# Side-chain swaps in a minibinder against a HicB antitoxin

A leucine projects from a helix in the middle of the binding site, between a stretch of strand and a cluster of acidic residues. It belongs to the target, a type II toxin-antitoxin system HicB family antitoxin from Negativicoccus succinicivorans. All structures and binding outcomes here are computed, and none is measured experimentally.

Target sequence: MNKRYPAIFTKEGSGKYAVSFPDLDGCYTCGNSPNEAMENAAEASGLFLVSALEDGETVPEPSKLEDITCDENEIVAYVVADINDTQDLRNKT

Starting binder, 63 residues: QFAPYFKPQIELLSALYKEMADNFELLKELVREFRQAVKNGEPFPAEKLLEFREKYRAKRAAQ

Modelled complex:
């Protein structure tokens, strides 16, 4: 199952982007560009959800993008958590 | 949240996700450590980043 979670992309003074998920507390990553940060965010959130599901937890309900507030140096966007493509049990293997 | 106080540690975490991309079990264990720290109200488990990197590199060297 693929779920979309809002993520906060914070541009740092170095030009890198830090990524956090309001609904996935403890899930962080970063990237050297917006595209890299988005790719890393999809992978990190997928791993987070798989780890939680393996522990018998349910996935959190995603917040709505419009309900997330951010600062001037932040951008909020949906990230598709890549749970089906990052698992050990890839369908093609 | 963790991010404001450990930006270099988040960069190390991101690099570790890339380095360990072929070992999903180890990645899931690392993420579990972070989830557990949040649940316990504990600080960012920075020592785990170095511990898992060492574990991964040792396993890779044995291949």
């Amino acid at each position: 199952m693929n779920k979309r979670y809002p993520a906060i992309f914070t541009k740092e003074g170095s030009g890198k982007y830090a990524v956090s998920f309001p609904d996935l507390d403890g899930c962080y990553t970063c990237g050297n560009s917006p595209n890299e940060a988005m790719e890393n965010a999809a992978e990190a959130s997928g791993l987070f959800l798989v780890s939680a599901l393996e522990d018998g937890e349910t996935v959190p309900e995603p917040s709505k993008l419009e309900d997330i507030t951010c600062d001037e140096n932040e951008i909020v966007a949906y990230v598709v958590a890549d749970i089906n493509d990052t698992q050990d049990l890839r369908n093609k293997t | 949240q963790f991010a404001p106080y450990f930006k270099p540690q988040i960069e190390l975490l991101s690099a570790l996700y890339k380095e360990m991309a072929d070992n999903f079990e180890l990645l899931k264990e690392l993420v579990r450590e972070f989830r557990q720290a949040v649940k316990n109200g504990e600080p960012f488990p920075a020592e785990k980043l170095l511990e898992f990197r060492e574990k991964y590199r040792a396993k890779r060297a044995a291949q």

That leucine, target L47, meets binder Y17, L27 and V31. The binder's first helix crosses the target strand at Y28, T29 and C30, while its second presents K28, R32, R35 and K39 to target E54, D55 and E57. Each trial applies several swaps to the parent, the best design so far. Swaps always refer to binder residues.

## The strand face and the central leucine

Trial 1 combines Q1W, K7R and L27Y, and the variant is predicted to be strongly affinity-lowering. In the parent, Q1 grazes target D25, K7 rests against target E12, and L27 lies on target L47. The variant cannot be placed reliably on the target, so its contacts are unknown. Every swap adds bulk, which makes crowding plausible, but none can be singled out.

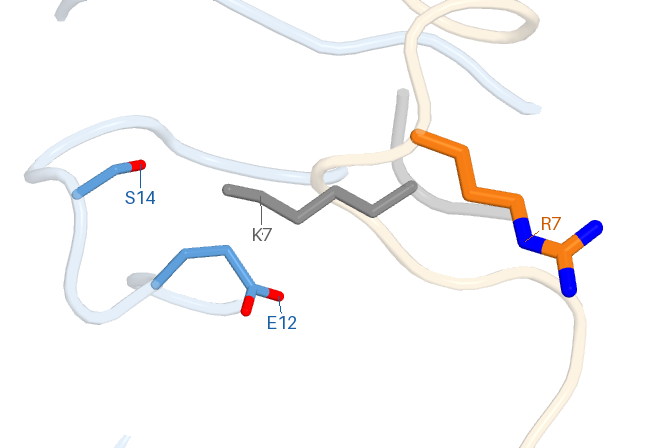
Binder K7R near target E12 and S14, with the old side chain gray, the new one orange and target residues blue. Only one of the repeated predictions is pictured each time, with dashes for its possible hydrogen bonds; the discussion ignores those that don't recur across predictions.

For the K7Y, V31A and Q36H variant of trial 2, predicted affinity stays about level, and the parent is kept. Binder Y7 adds target A18 to its contact with E12, while the smaller A31 keeps target L47 but gives up F48 and S51. Binder H36 only brushes target D55 and E57, and binder K18 gains a hydrogen bond to target N40. Small gains and losses may cancel.

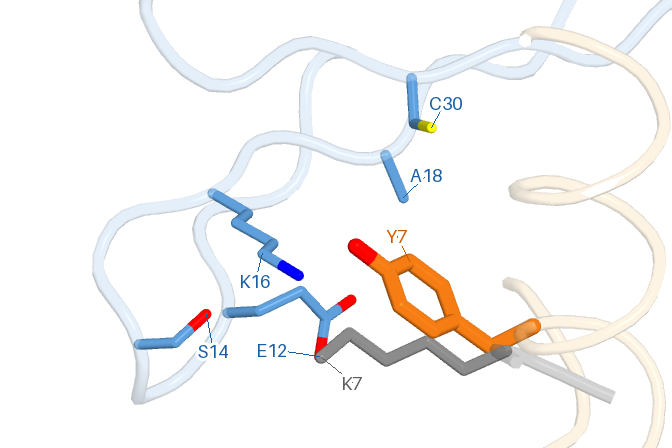
Binder K7Y with target E12, K16, A18 and C30.

According to the structural model, Q1A with I10L decreases binding in trial 3, and both swaps are dropped. Binder A1 loses a marginal contact with target D25. The parent's I10 spans target Y28, T29 and C30, whereas L10 misses C30, and binder F2 also comes away from target Y28. Isoleucine branches nearer the backbone than leucine and may fit this strand better, although that swap is not tested alone.

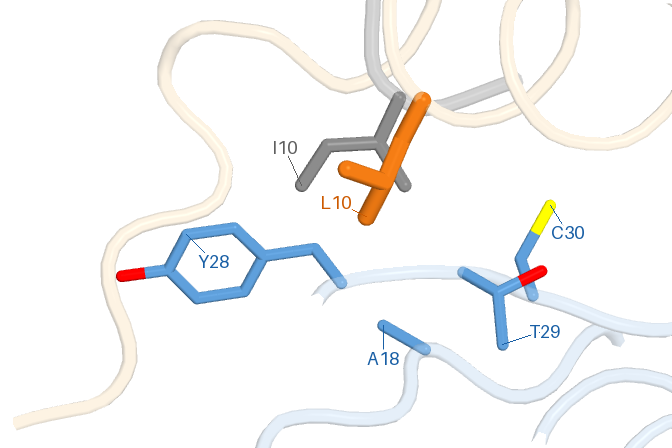
Binder I10L with target A18, Y28, T29 and C30.

## The second helix and the acidic edge

Trial 4 introduces F6L, V31A and K39Q; the binder is now predicted to bind more readily and becomes the parent. Binder K39 pairs with target E57, whereas Q39 lies against target D25 and hydrogen-bonds to its backbone. Binder A31 again retains only target L47, binder V38 gains target Y28, and position 6 has no stable target contact either way. A neutral amide may suit the target's D25 loop, and alanine may let the helix settle, though V31A brings no net gain with its partners in trial 2.

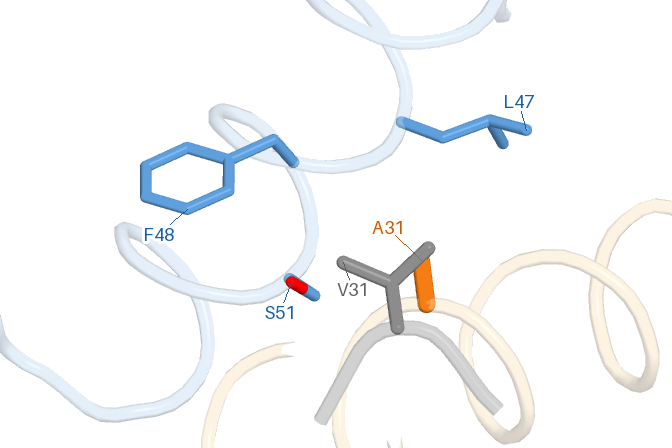
Binder V31A with target L47, F48 and S51.

With A21D, K28E and Q39R in trial 5, modelled engagement with the target fades sharply, so the parent stands. The salt bridge from binder K28 to target E54 gives way to a close approach of negative charges. Binder R39 leaves target D25 for a salt bridge with target E57, D21 forms no lasting contact, and the binder shifts position. Repulsion at the acidic edge is a likely contributor, possibly alongside the lost loop contact.

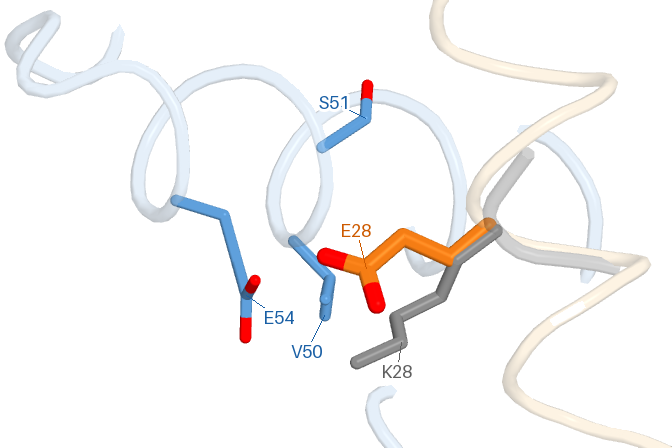
Binder K28E with target V50, S51 and E54.

## Along the target helix

The P4A and S14T variant of trial 6 is predicted to be affinity-enhancing, and both swaps are carried forward. Like serine, binder T14 hydrogen-bonds to target T29 and the backbone of C30, but it also fits against target C30 and N40. Binder R32 regains packing against target D55, and position 4 stays off the interface. Threonine's extra methyl group plausibly fills space while preserving the hydroxyl's bonds, though removing proline may also help the first helix.

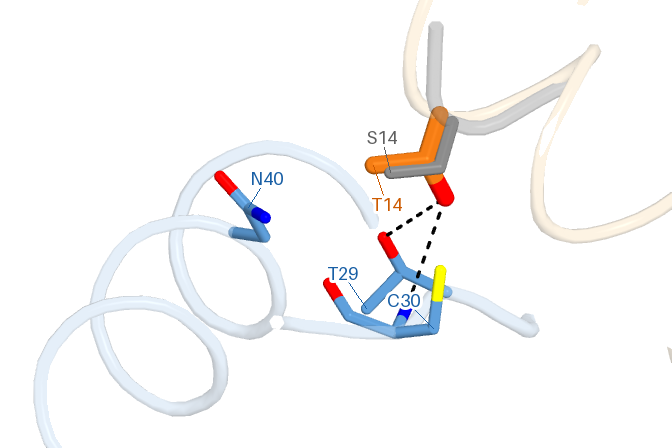
Binder S14T with target T29, C30 and N40.

For K18Q, L27K and N40R in trial 7, computed affinity rises, and the variant becomes the parent. Binder K27 keeps leucine's contact with target L47 and adds a salt bridge to target E43. Lysine appears suited to this boundary, offering a hydrocarbon stem and a charged tip. Binder Q18 surrenders the salt bridge to target E36, and binder R40 has no steady partner on the target. Binder K28 and R32 also gain contact with target S51, so the benefit may have several sources.

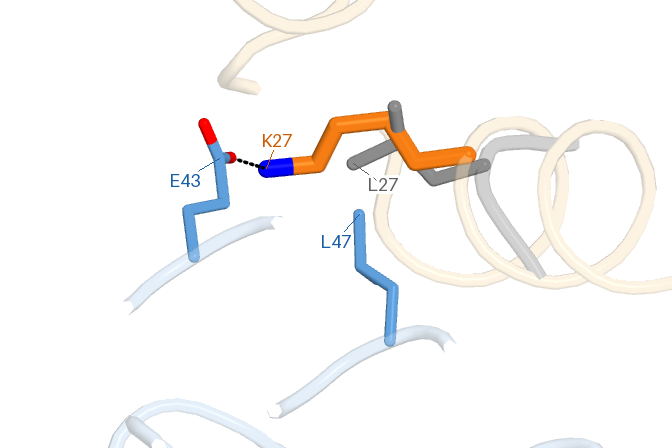
Binder L27K with target E43 and L47.

In trial 8, the model indicates that Q18W with F24W decreases binding, and neither is retained. Binder W18 turns a faint contact with target N40 into packing and a hydrogen bond. Binder W24 meets target L47, V50 and T86, just as F24 does, while binder R32 loses packing against target D55. These contacts do not clearly explain the decline.

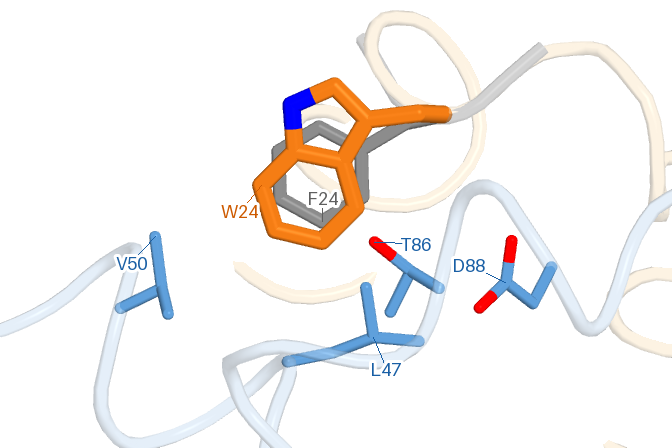
Binder F24W with target L47, V50, T86 and D88.

## The binder's amino terminus and the charged flanks

Trial 9 brings in F2Y and R32F; the binder is now expected to bind far less readily, and the parent remains. Binder F32 still lies against target S51 and D55 but cannot form arginine's salt bridges to target E54 and D55. Binder Y2 meets target A18, where F2 only skims target Y28. Binder E11 also loses its pairing with target K16 and approaches the like-charged target E12. Poorer charge matching on both flanks is a reasonable explanation.

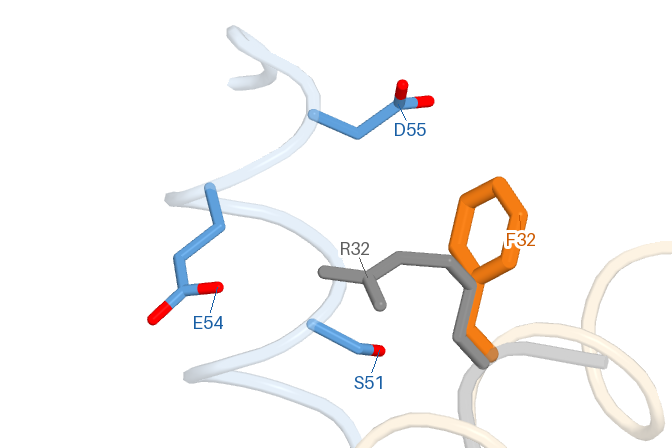
Binder R32F with target S51, E54 and D55.

With K7Y, M20F and L26T in trial 10, predicted engagement fades, and the swaps are discarded. Binder Y7 rests on target E12 and A18, where the parent's K7 hardly reaches E12. Positions 20 and 26 have no stable target contact before or after, but binder E29 now sits close to target E54. That repulsion, or altered packing within the binder, may be responsible. As in trial 2, added tyrosine contact comes without an overall gain.

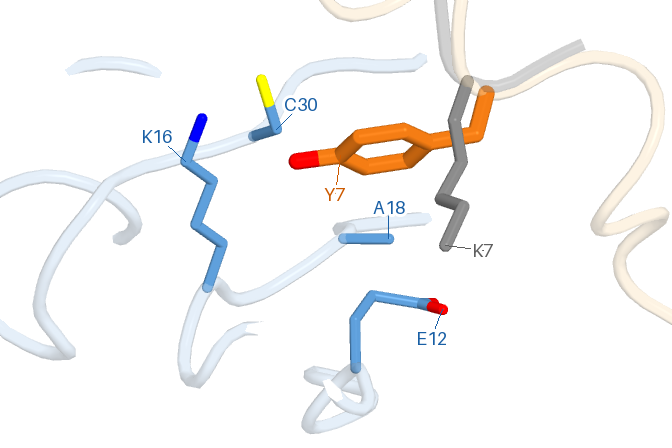
Binder K7Y beside target E12, K16, A18 and C30.

Trial 11, with F2P, K27L and Q39R, is predicted to be strongly affinity-lowering and leaves the parent in place. Binder P2 contacts target Y28, and L27 keeps target L47 but loses the salt bridge to target E43. Binder R39 retains the contacts with target D25 and adds a salt bridge to target E57. Around target S51, binder K28 loses contact and binder R35 exchanges its backbone hydrogen bond for packing. The losses at target E43 and S51 may outweigh the added charge pair.

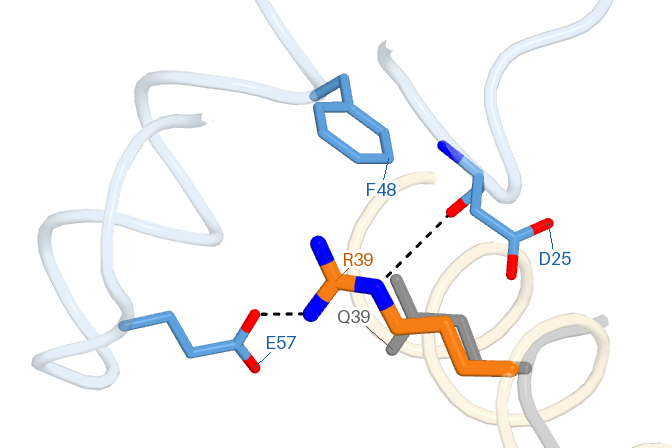
Binder Q39R with target D25, F48 and E57.

For F2I and L12V in trial 12, computed affinity stays roughly level, and the parent is unchanged. Binder I2 reaches target A18, S20 and Y28, a broader footprint than that of F2, while position 12 remains off the interface. Extra contact from this terminal loop appears to be worth little, unless L12V offsets it.

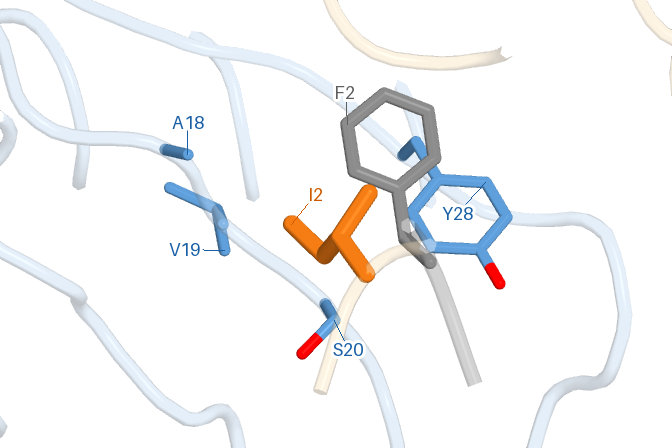
Binder F2I with target A18, V19, S20 and Y28.

## The strand face and the neighbouring loops

According to the model, I10S, E11Q and R35M greatly decrease binding in trial 13, and none is kept. No dependable bound arrangement emerges, so only the parent's contacts can be read. There, binder I10 covers the target strand and E11 pairs with target K16. Binder R35 lies on target F48 and A52, hydrogen-bonds to target S51, and forms salt bridges with target D55 and E57. Methionine can mimic arginine's stem but not its charged head, and the other swaps remove hydrophobic surface and charge, so each could contribute.

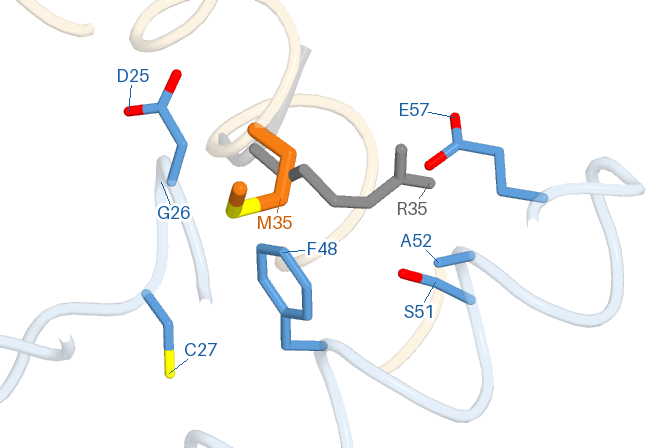
Binder R35M, overlaid on the parent's pose, with target D25, F48, S51, A52 and E57.

Trial 14 applies I10L, K27V and R35M; the binder is predicted to bind far less readily, and the parent stays. Its position on the target is again unresolved. Valine cannot reproduce the salt bridge from binder K27 to target E43, and I10L also appears in the weaker variant of trial 3. The recurrence of R35M suggests that the arginine's polar network matters, without isolating its effect.

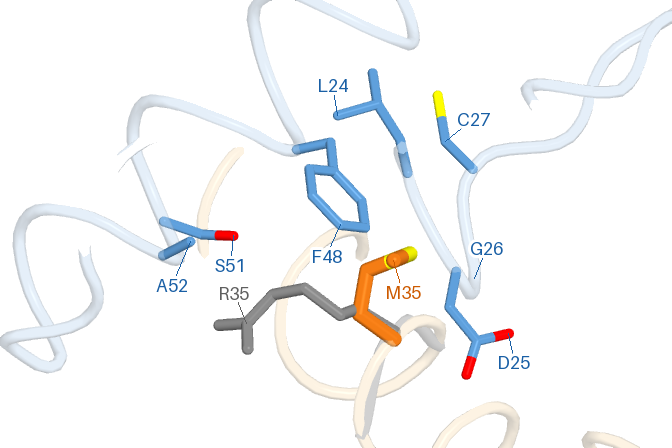
Binder R35M, overlaid on the parent's pose, near target D25, G26, F48, S51 and A52.

With F2L, E11Q and F34R in trial 15, engagement is expected to fade, and the variant is set aside. Binder Q11 keeps target C30 but loses the salt bridge to target K16. Binder L2 meets target Y28, and R34 hydrogen-bonds to the backbone of target G26, which F34 only grazes. Nearby, binder V38 moves from target G26 to D25, and Q39 trades its hydrogen bond to target D25 for one to E57. Binder Y17 also loses target A44. Either the missing charge pair or this rearrangement could explain the result.

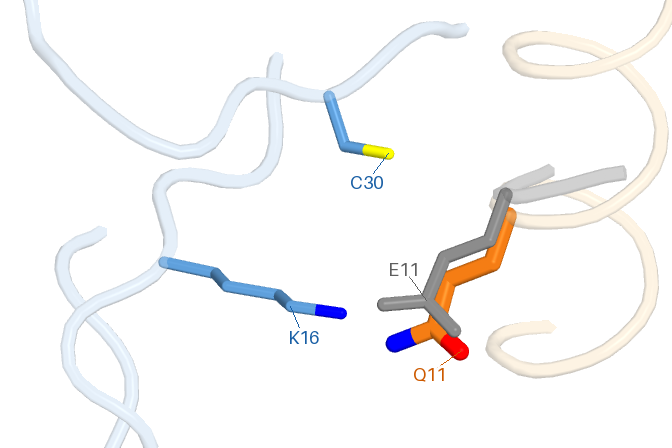
Binder E11Q with target K16 and C30.

The F2I, K27L and Q39R variant of trial 16 is predicted to be strongly affinity-lowering and is not adopted. Binder I2 again covers target A18, S20 and Y28. As in trial 11, the binder gains a salt bridge to target E57 but loses the one to E43, and binder K28 and R35 show the same losses at target S51. Binder Q36 also loses its hydrogen bond to target D55. Because F2I is tolerated in trial 12, the shared K27L and Q39R pair is the likely cause, though their effects cannot be separated.

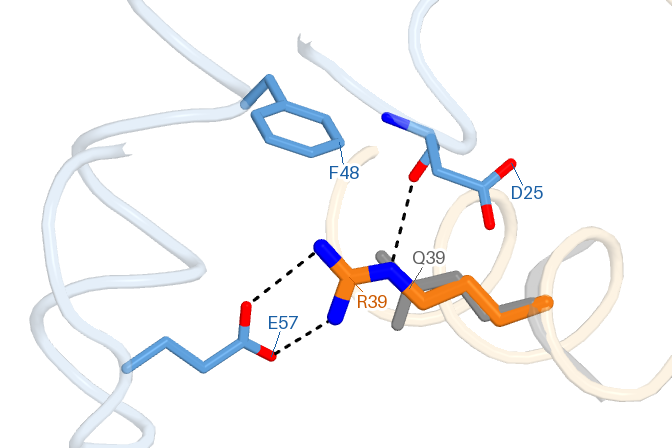
Binder Q39R beside target D25, F48 and E57.

## The whole interface

The best design is the variant from trial 7, which carries P4A, F6L, S14T, K18Q, L27K, V31A, K39Q and N40R. It is predicted to bind far better than the starting design, and its interface is modelled with confidence.

Final binder: QFAAYLKPQIELLTALYQEMADNFELKKELAREFRQAVQRGEPFPAEKLLEFREKYRAKRAAQ

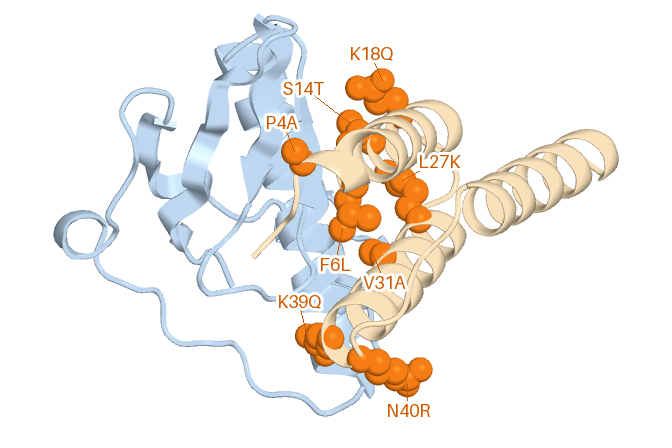
The final complex, with the target pale blue, the binder pale orange and side chains that differ from the start as orange spheres.

Since every swap is tested in combination, the preferences at single positions are inferences. On the binder's first helix, the predictions favor isoleucine at 10 against the target strand, an acid at 11 for target K16, and threonine at 14 to both hydrogen-bond and pack around target T29 and C30. Around target L47, the favored design retains aromatic Y17 and F24, accepts a small alanine at 31, and uses lysine at 27 to reach target E43 as well.

Farther along the second helix, the predictions favor lysine at 28 and arginines at 32 and 35, facing target E54, D55 and E57, followed by valine at 38 and a neutral glutamine at 39 against the target's D25 loop. They disfavor variants that put an acid at 28 or hydrophobic replacements at 27, 32 or 35. Added contact alone is a poor guide: tryptophans at 18 and 24, broader packing at 2 or 7, and arginine at 39 all appear only in variants with no predicted gain.